# Varying a nanobody against a bacterial KTSC domain-containing protein

The starting design was a 126-residue nanobody (VHH) modelled against a bacterial KTSC domain-containing protein.

Target sequence: MRRKPVKSSVVRSIGYDPESKTMELEFSDGSLYEYYSVPAAIHRRLMEADSIGGFLNRFVVPGYKSRKI

Starting design: QVQLVESGGGLVQAGGSLRLSCAASGNISSIMRVGWYRQTPGSQRELVATIIYVGDGDAGNTNYVDSVKGRFTISGDNAKNTVYLQMSSLKPEDTAVYYCNLAQPDDYSPSYYDYWGQGTQVTVSS

Co-folded model of the target and the binder:
């Protein structure tokens, strides 16, 4: 999955596939996670957020299942 | 600004039921997370259940901590800007102050905000 670099102390890059609704997160330590069933609206607001980490902790981490890859 | 008003707490016997309500007023975004938290004296506030909405007409994406799965149900009524926590099969361990939290992004900027209610006491007697 193609990922875009982001400005964040905790996240290095974010990718999203709207067909599968799968979001891929590369953390600053190099770990990779997939988040499932993520609405496009959540991904869009995440990419626009002042704090990527803050948005993740409020709207992604508590709401969607994930797997380390 | 958003204001949250909790209601529905009280005293109930073990095995009983209560329904908590969290009524939100003010400038409510179509993207929001509402959560119920609980706290006992001397402990940190812990998450109980969440519902996340991503647009108008959305039924919401729910999540629960393991200790309440199958007993508690979070639901919402977007027409009333109200979120409910239906608590069933209550145990003395569920005794706590329950707080409503709402998080939402700003409609006009990349900012986001958290709002908290005053809390409502739930007491489950054995």
């Amino acid at each position: 999955m193609r990922r875009k670099p982001v400005k964040s102390s905790v996240v290095r890059s974010i990718g999203y596939d709207p067909e599968s609704k799968t979001m891929e997160l590369e953390f600053s330590d190099g770990s990779l996670y997939e988040y499932y069933s993520v609405p496009a609206a959540i991904h869009r607001r995440l990419m626009e957020a002042d704090s990527i980490g803050g948005f993740l902790n409020r709207f992604v981490v508590p709401g969607y299942k994930s797997r380390k890859i | 600004q958003v204001q949250l008003v909790e209601s529905g707490g009280g005293l109930v016997q073990a095995g009983g039921s209560l329904r908590l309500s969290c009524a939100a007023s003010g400038n409510i975004s179509s993207i929001m997370r509402v959560g119920w938290y609980r706290q006992t004296p001397g402990s940190q506030r812990e998450l109980v259940a969440t519902i996340i909405y991503v647009g108008d007409g959305d039924a919401g994406n729910t999540n629960y901590v393991d200790s309440v799965k199958g007993r508690f149900t979070i639901s919402g009524d977007n027409a009333k800007n109200t979120v409910y926590l239906q608590m069933s099969s209550l145990k003395p361990e569920d005794t706590a102050v329950y707080y409503c939290n709402l998080a939402q992004p700003d409609d006009y900027s990349p900012s986001y905000y958290d709002y908290w209610g005053q809390g409502t006491q739930v007491t489950v007697s054995s």

Residues are numbered sequentially along each chain, without an antibody numbering scheme. All structures were computed, and all outcomes came from comparing predicted interfaces, so nothing here was measured.

The nanobody gathered around target Phe59, touching it with Arg33 of CDR1, Ile52 of CDR2, and Ala103 and Pro105 of CDR3. CDR3 also hydrogen-bonded to target Arg45, Asp50 and Ser51, and its Asp114 formed a salt bridge with target Arg58. Binder Val54 rested on target Pro39 and Ile42, while framework residues Asn61 and Asn63 hydrogen-bonded to the target backbone at Gly63 and Pro62, respectively.

Each variant was made by mutating the best binder so far, called the incumbent, and was compared with it.

1. Val54Ala+Pro105Val changed the valine lying against target Pro39 and Ile42 and the proline lying against target Arg45 and Phe59. Compared with the incumbent, the pair was predicted to reduce affinity, and the starting design stayed. The variant could not be placed reliably on the target, so there were no contacts to explain the loss or assign it to either mutation.

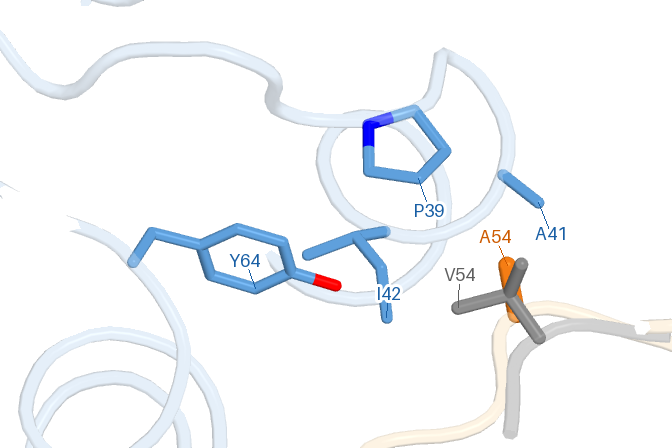
Val54Ala is shown with the old side chain in gray, the new one in orange, and target Pro39, Ala41, Ile42 and Tyr64 in blue. These views use one predicted model apiece and draw its polar contacts as dashes; the text follows the consensus of the predictions, so the two can differ.

2. Met32Phe+Arg33Leu+Tyr112Phe altered CDR1 and CDR3. Binder Met32 had grazed target Phe59, and Arg33 had leaned on it. Binder Tyr112 had hydrogen-bonded to target Ser51 and touched Gly54 and Arg58. Adding these mutations was expected to make binding much tighter, and the variant became the incumbent. Leu33 now met target Phe59 and Pro62, Phe112 gave up target Ser51 and reached Phe59, and Phe32 made no lasting contact. Elsewhere, hydrogen bonds to target Asp50 disappeared and others formed to Lys65 and Arg58. A more nonpolar surround for target Phe59 plausibly helped, though no single mutation could be credited.

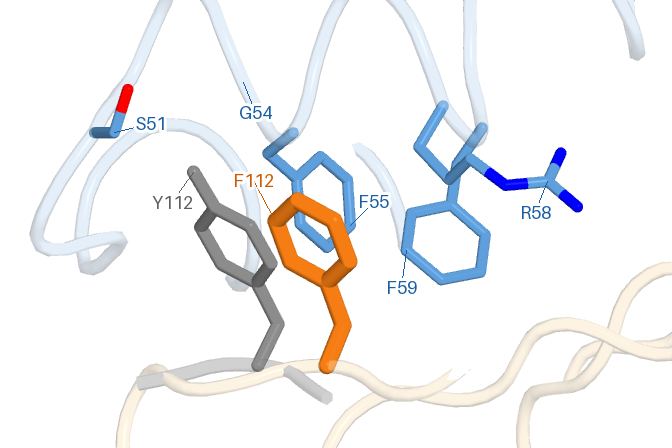
Tyr112Phe is shown with target Ser51, Gly54, Phe55, Arg58 and Phe59.

3. Ile31Val shortened a CDR1 side chain that, in the new incumbent, touched target Ile42 and Arg45. The variant's predicted binding underperformed the incumbent's, and it was dropped. Val31 still reached target Arg45 but no longer Ile42, suggesting that the missing carbon had supplied useful hydrophobic contact.

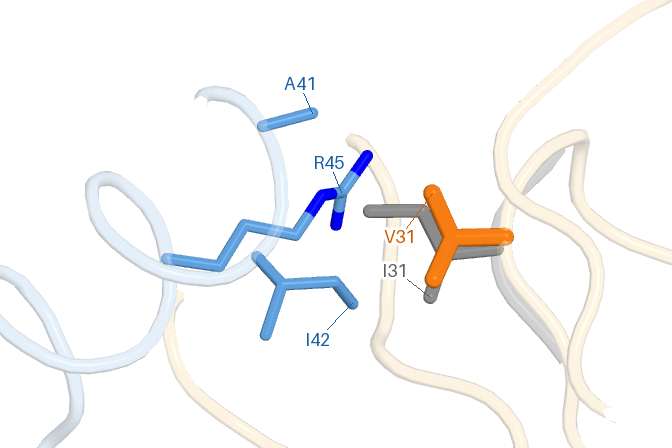
Ile31Val is shown beside target Ala41, Ile42 and Arg45.

4. Ile31Gly+Leu33Gly removed the isoleucine side chain from target Ile42 and Arg45 and the leucine side chain from target Phe59 and Pro62. The complex was predicted to hold together far less tightly than the incumbent's, so neither mutation was kept. No dependable binding arrangement emerged. Glycine offers no side chain to bury and loosens the backbone, and either effect could have contributed.

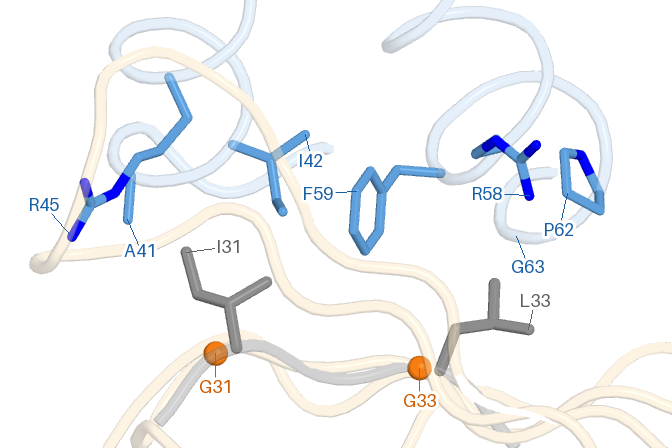
Ile31Gly and Leu33Gly are shown with target residues including Ile42, Arg45, Phe59 and Pro62.

5. Asp106Glu lengthened an acidic CDR3 residue that only brushed target Arg45. Relative to the incumbent, it was predicted to bind about the same, and Asp106 stayed. Glu106 had no persistent contact with the target. A change that preserved charge at the rim of the interface probably had little to disturb.

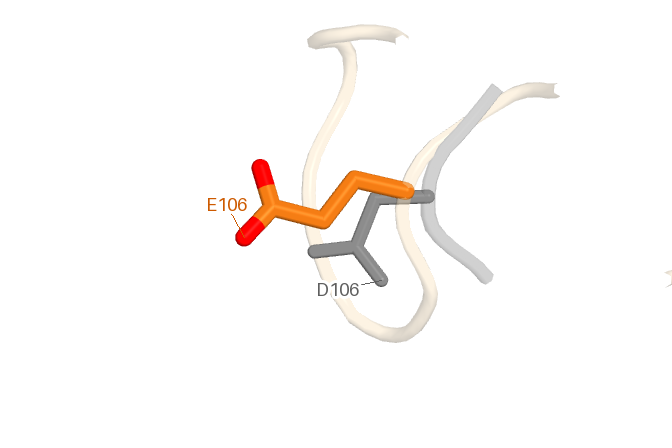
Asp106Glu is shown with no target residue near enough to draw.

6. Pro105Tyr put an aromatic ring where proline had touched target Arg45 and Phe59. It was predicted to leave affinity roughly at the incumbent's level and was not adopted. Tyr105 kept both partners and added target Phe55, and the framework gained contacts with target Pro62, Gly63 and Lys65. However, binder Asn101 and Ala103 let go of target Arg58, and binder Pro110 left target Ala49. The gains and losses may have cancelled.

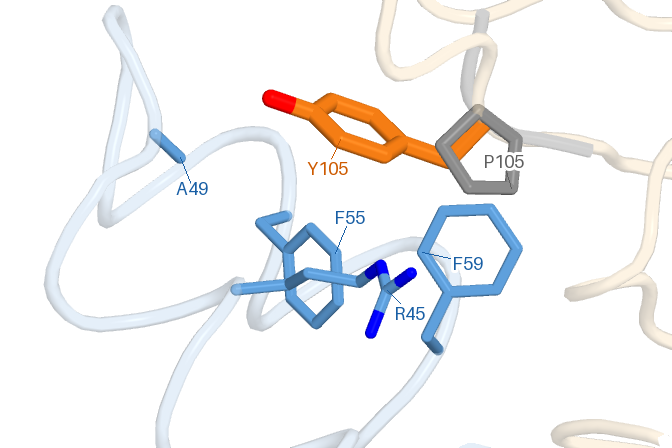
Pro105Tyr is shown among target Arg45, Ala49, Phe55 and Phe59.

7. Ile31Ala+Ile52Val trimmed two isoleucines, the first resting on target Ile42 and Arg45, the second on target Phe59, Gly63 and Tyr64. Adding the pair was expected to make binding much weaker, and the incumbent stood. The variant's position on the target was uncertain. Lost hydrophobic contact would agree with the Ile31Val result, but the share of each mutation was unknown.

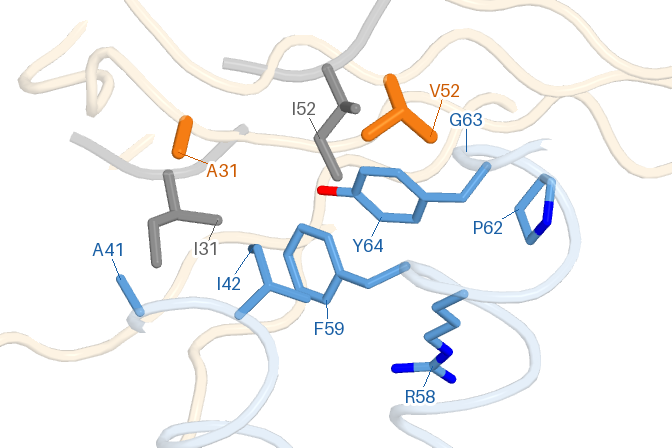
Ile31Ala and Ile52Val are shown with target residues including Ile42, Phe59, Gly63 and Tyr64.

8. Val54Ala, this time alone, shrank the CDR2 residue touching target Pro39 and Ile42. The variant's predicted binding outperformed the incumbent's, and it took over. Ala54 kept the same partners, while binder Pro110 lost its contact with target Ala49. These contacts did not explain the gain, although a methyl group may fit this spot more easily than a branched side chain.

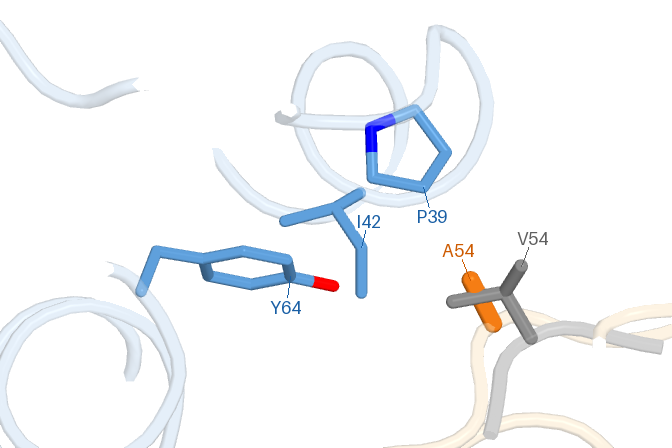
Val54Ala is shown next to target Pro39, Ile42 and Tyr64.

9. Thr50Ile+Asp114His replaced a threonine that touched target Pro62 and hydrogen-bonded to its backbone, along with the aspartate paired with target Arg58. The complex was computed to be far less tightly bound than the incumbent's, and the variant was discarded. It had no trustworthy pose to inspect. Isoleucine lacks threonine's hydroxyl and histidine lacks aspartate's negative charge, but this variant could not show which change mattered.

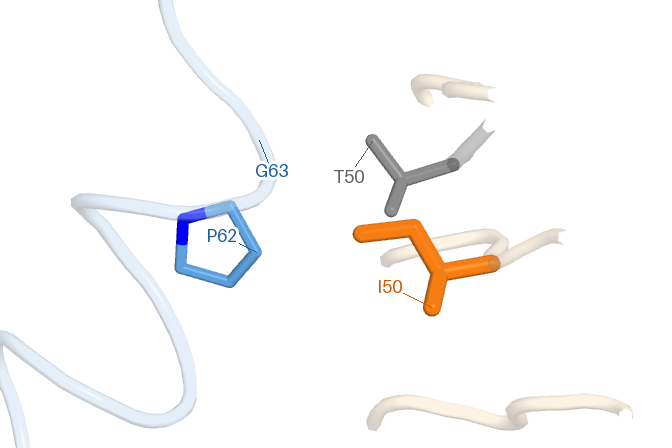
Thr50Ile is shown with target Pro62 and Gly63.

10. Leu33Arg+Ala54Val restored two starting residues, replacing the leucine on target Phe59 and Pro62 and the alanine on target Pro39 and Ile42. Relative to the incumbent, the variant was predicted to bind far worse and was set aside. Val54 kept alanine's partners. Arg33 touched target Arg58 and Phe59 and hydrogen-bonded to the Arg58 backbone, but it left Pro62. The binder regained hydrogen bonds to target Asp50 while losing others to Lys65 and Arg58. Because position 54 alone had made a smaller difference, arginine probably added to the loss by bringing charge onto a nonpolar patch.

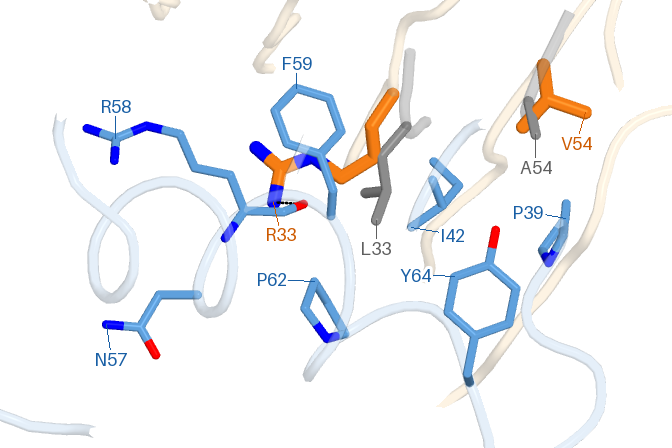
Leu33Arg and Ala54Val are shown with target residues including Pro39, Ile42, Arg58, Phe59 and Pro62.

11. Ile52Asn+Pro105Val+Phe112Tyr changed residues that all bordered target Phe59. The isoleucine had also touched target Gly63 and Tyr64, the proline Arg45, and the phenylalanine Gly54 and Phe55. Compared with the incumbent, the combination was predicted to reduce affinity sharply and was not kept. Val105 and Tyr112 both still met target Phe59. Asn52 left it, although it hydrogen-bonded to target Gly63 and Tyr64, and binder Ile31 lost its contacts. The new hydrogen bonds may have been a poor trade for nonpolar packing, but no mutation was isolated.

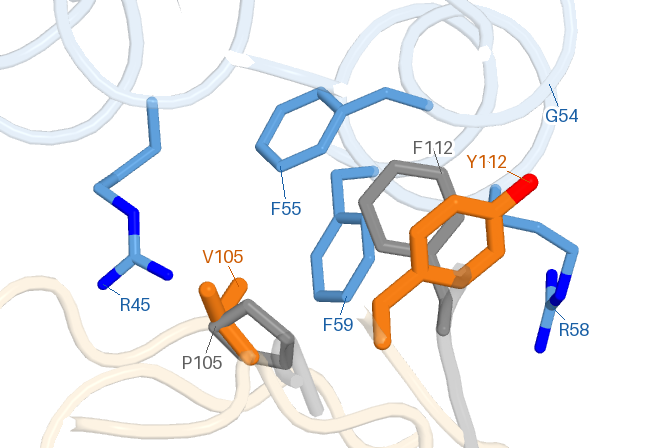
Phe112Tyr and Pro105Val are shown with target Arg45, Gly54, Phe55, Arg58 and Phe59, the old binder laid onto the new pose.

12. Ala103Ile+Pro110Lys enlarged the alanine against target Arg58 and Phe59 and replaced the proline against target Asp50. Adding them was expected to make binding weaker, and the incumbent remained. Both new residues kept the old partners, but Lys110 formed no salt bridge with target Asp50. Binder Ile31 lost target Ile42, and binder Asn101 lost its hydrogen bond to target Arg58. Extra bulk at 103 or a looser loop at 110 might have shifted the fit.

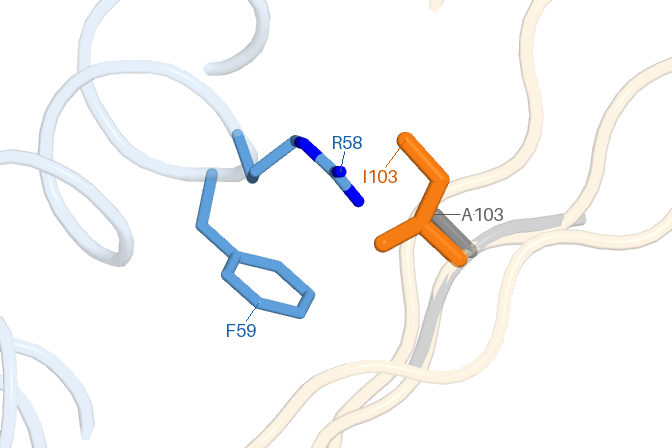
Ala103Ile is shown beside target Arg58 and Phe59.

13. Pro105Val+Asp114Arg replaced the proline on target Arg45 and Phe59 and reversed the charge of the residue salt-bridged to target Arg58. In predicted binding, the variant surpassed the incumbent and replaced it. Val105 added target Phe55, while Arg114 lay against target Arg58 despite their like charges. Binder Leu47, Ser109 and Pro110 gained contacts with target Pro62, Arg45 and Ala49, respectively, as binder Ile31 and Asn101 lost theirs. Broader packing may have outweighed the lost salt bridge, though neither mutation was tested alone. The incumbent now carried both mutations from variant 1, suggesting that their effect depended on the surrounding sequence.

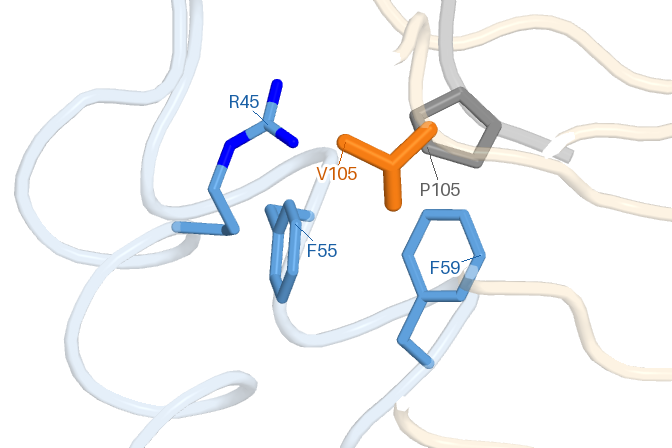
Pro105Val is shown with target Arg45, Phe55 and Phe59.

14. Ile52Ser+Asp106Arg+Arg114Lys changed the isoleucine on target Phe59, Gly63 and Tyr64, the aspartate whose backbone hydrogen-bonded to target Arg45, and the arginine beside target Arg58. The complex was predicted to be far weaker than the incumbent's, and the mutations were dropped. The variant found no convincing placement. Lost hydrophobic bulk at 52 would fit variants 7 and 11, but a new positive charge near target Arg45 could also have hurt.

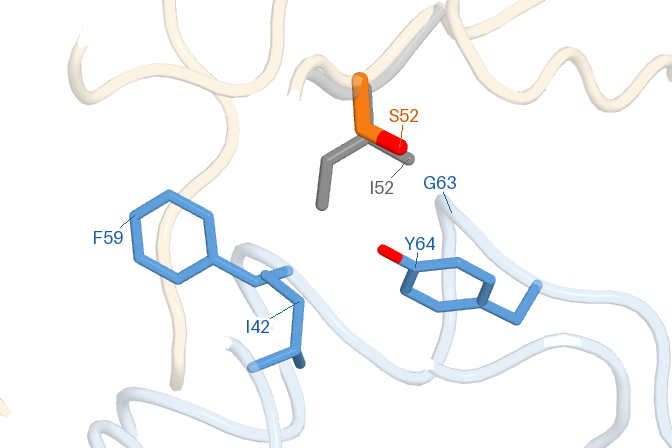
Ile52Ser is shown with target Ile42, Phe59, Gly63 and Tyr64, the variant laid onto the earlier design's pose.

15. Val105Asn put a polar amide where valine touched target Arg45, Phe55 and Phe59. Relative to the incumbent, it was expected to bind worse, so Val105 stayed. Asn105 hydrogen-bonded to target Arg45 and still met both rings. Binder Ile31 regained its contacts, but those recently gained by Leu47, Ser109 and Pro110 disappeared. Stripping water from an amide beside aromatic rings probably cost more than the hydrogen bond repaid.

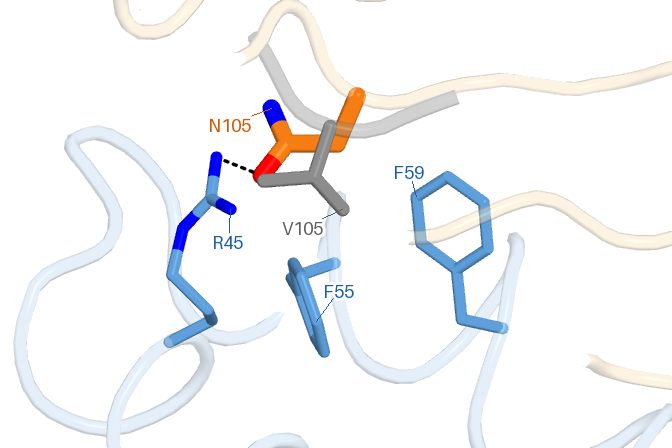
Val105Asn is shown among target Arg45, Phe55 and Phe59.

16. Leu33Thr placed a shorter, more polar residue where leucine spanned target Phe59 and Pro62. Compared with the incumbent, it was predicted to reduce affinity greatly, and Leu33 was retained. Thr33 reached only target Phe59, and the backbone of binder Thr62 lost its hydrogen bond to target Lys65. The Arg33 variant had also lost that bond and the Pro62 contact, suggesting that leucine helped seat the neighbouring framework.

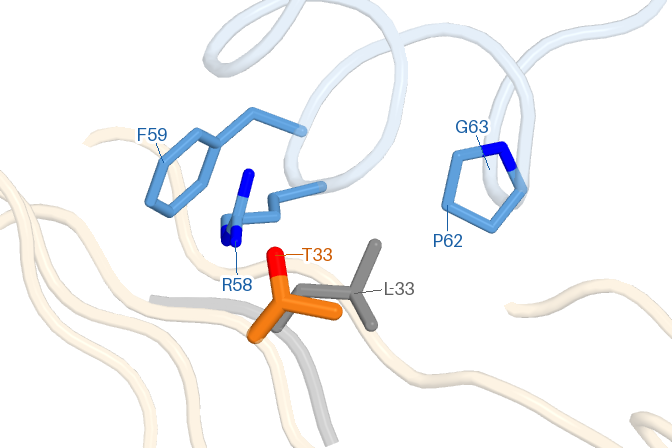
Leu33Thr is shown with target Arg58, Phe59, Pro62 and Gly63.

The best design overall was variant 13, which carried Met32Phe+Arg33Leu+Val54Ala+Pro105Val+Tyr112Phe+Asp114Arg relative to the start. Its interface was modelled with confidence, and it was predicted to bind far better than the starting design.

Final design: QVQLVESGGGLVQAGGSLRLSCAASGNISSIFLVGWYRQTPGSQRELVATIIYAGDGDAGNTNYVDSVKGRFTISGDNAKNTVYLQMSSLKPEDTAVYYCNLAQVDDYSPSFYRYWGQGTQVTVSS

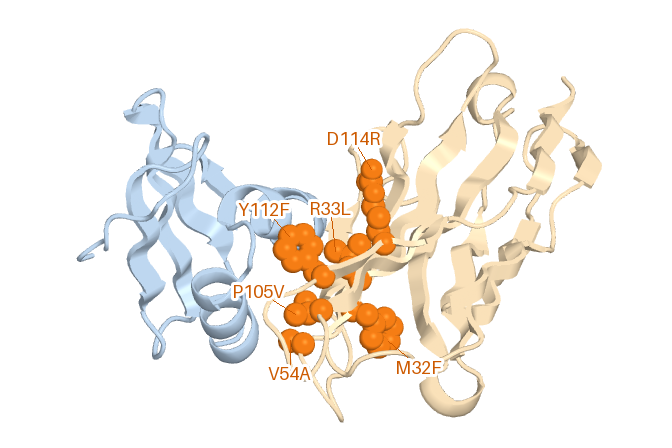
The whole final complex is shown with the target in pale blue, the binder in pale orange, and side chains that differ from the start as orange spheres.

Above all, the predictions favored a nonpolar surround for target Phe59, formed by binder Leu33, Ile52, Ala103, Val105 and Phe112. The clearest case was leucine at 33, which also reached target Pro62. At binder position 105, valine beat asparagine, while tyrosine only matched proline. Support for Ile52, Ala103 and Phe112 was less direct because it came from combined mutations. Against target Pro39 and Ile42, a small alanine at binder position 54 was preferred to valine.

Around this core, the favored design hydrogen-bonded to the target's Pro62 to Lys65 stretch through binder Thr50 and Asn61 to Asn63, and to target Arg45 and Asp50 through CDR3. A salt bridge to target Arg58 was dispensable. The predictions argued against short or charged residues at binder position 33, against shortening Ile31 while it touched the target, and, less certainly, against smaller or polar residues at 52. They gave no support for trading nonpolar side chains around target Phe59 for new hydrogen bonds.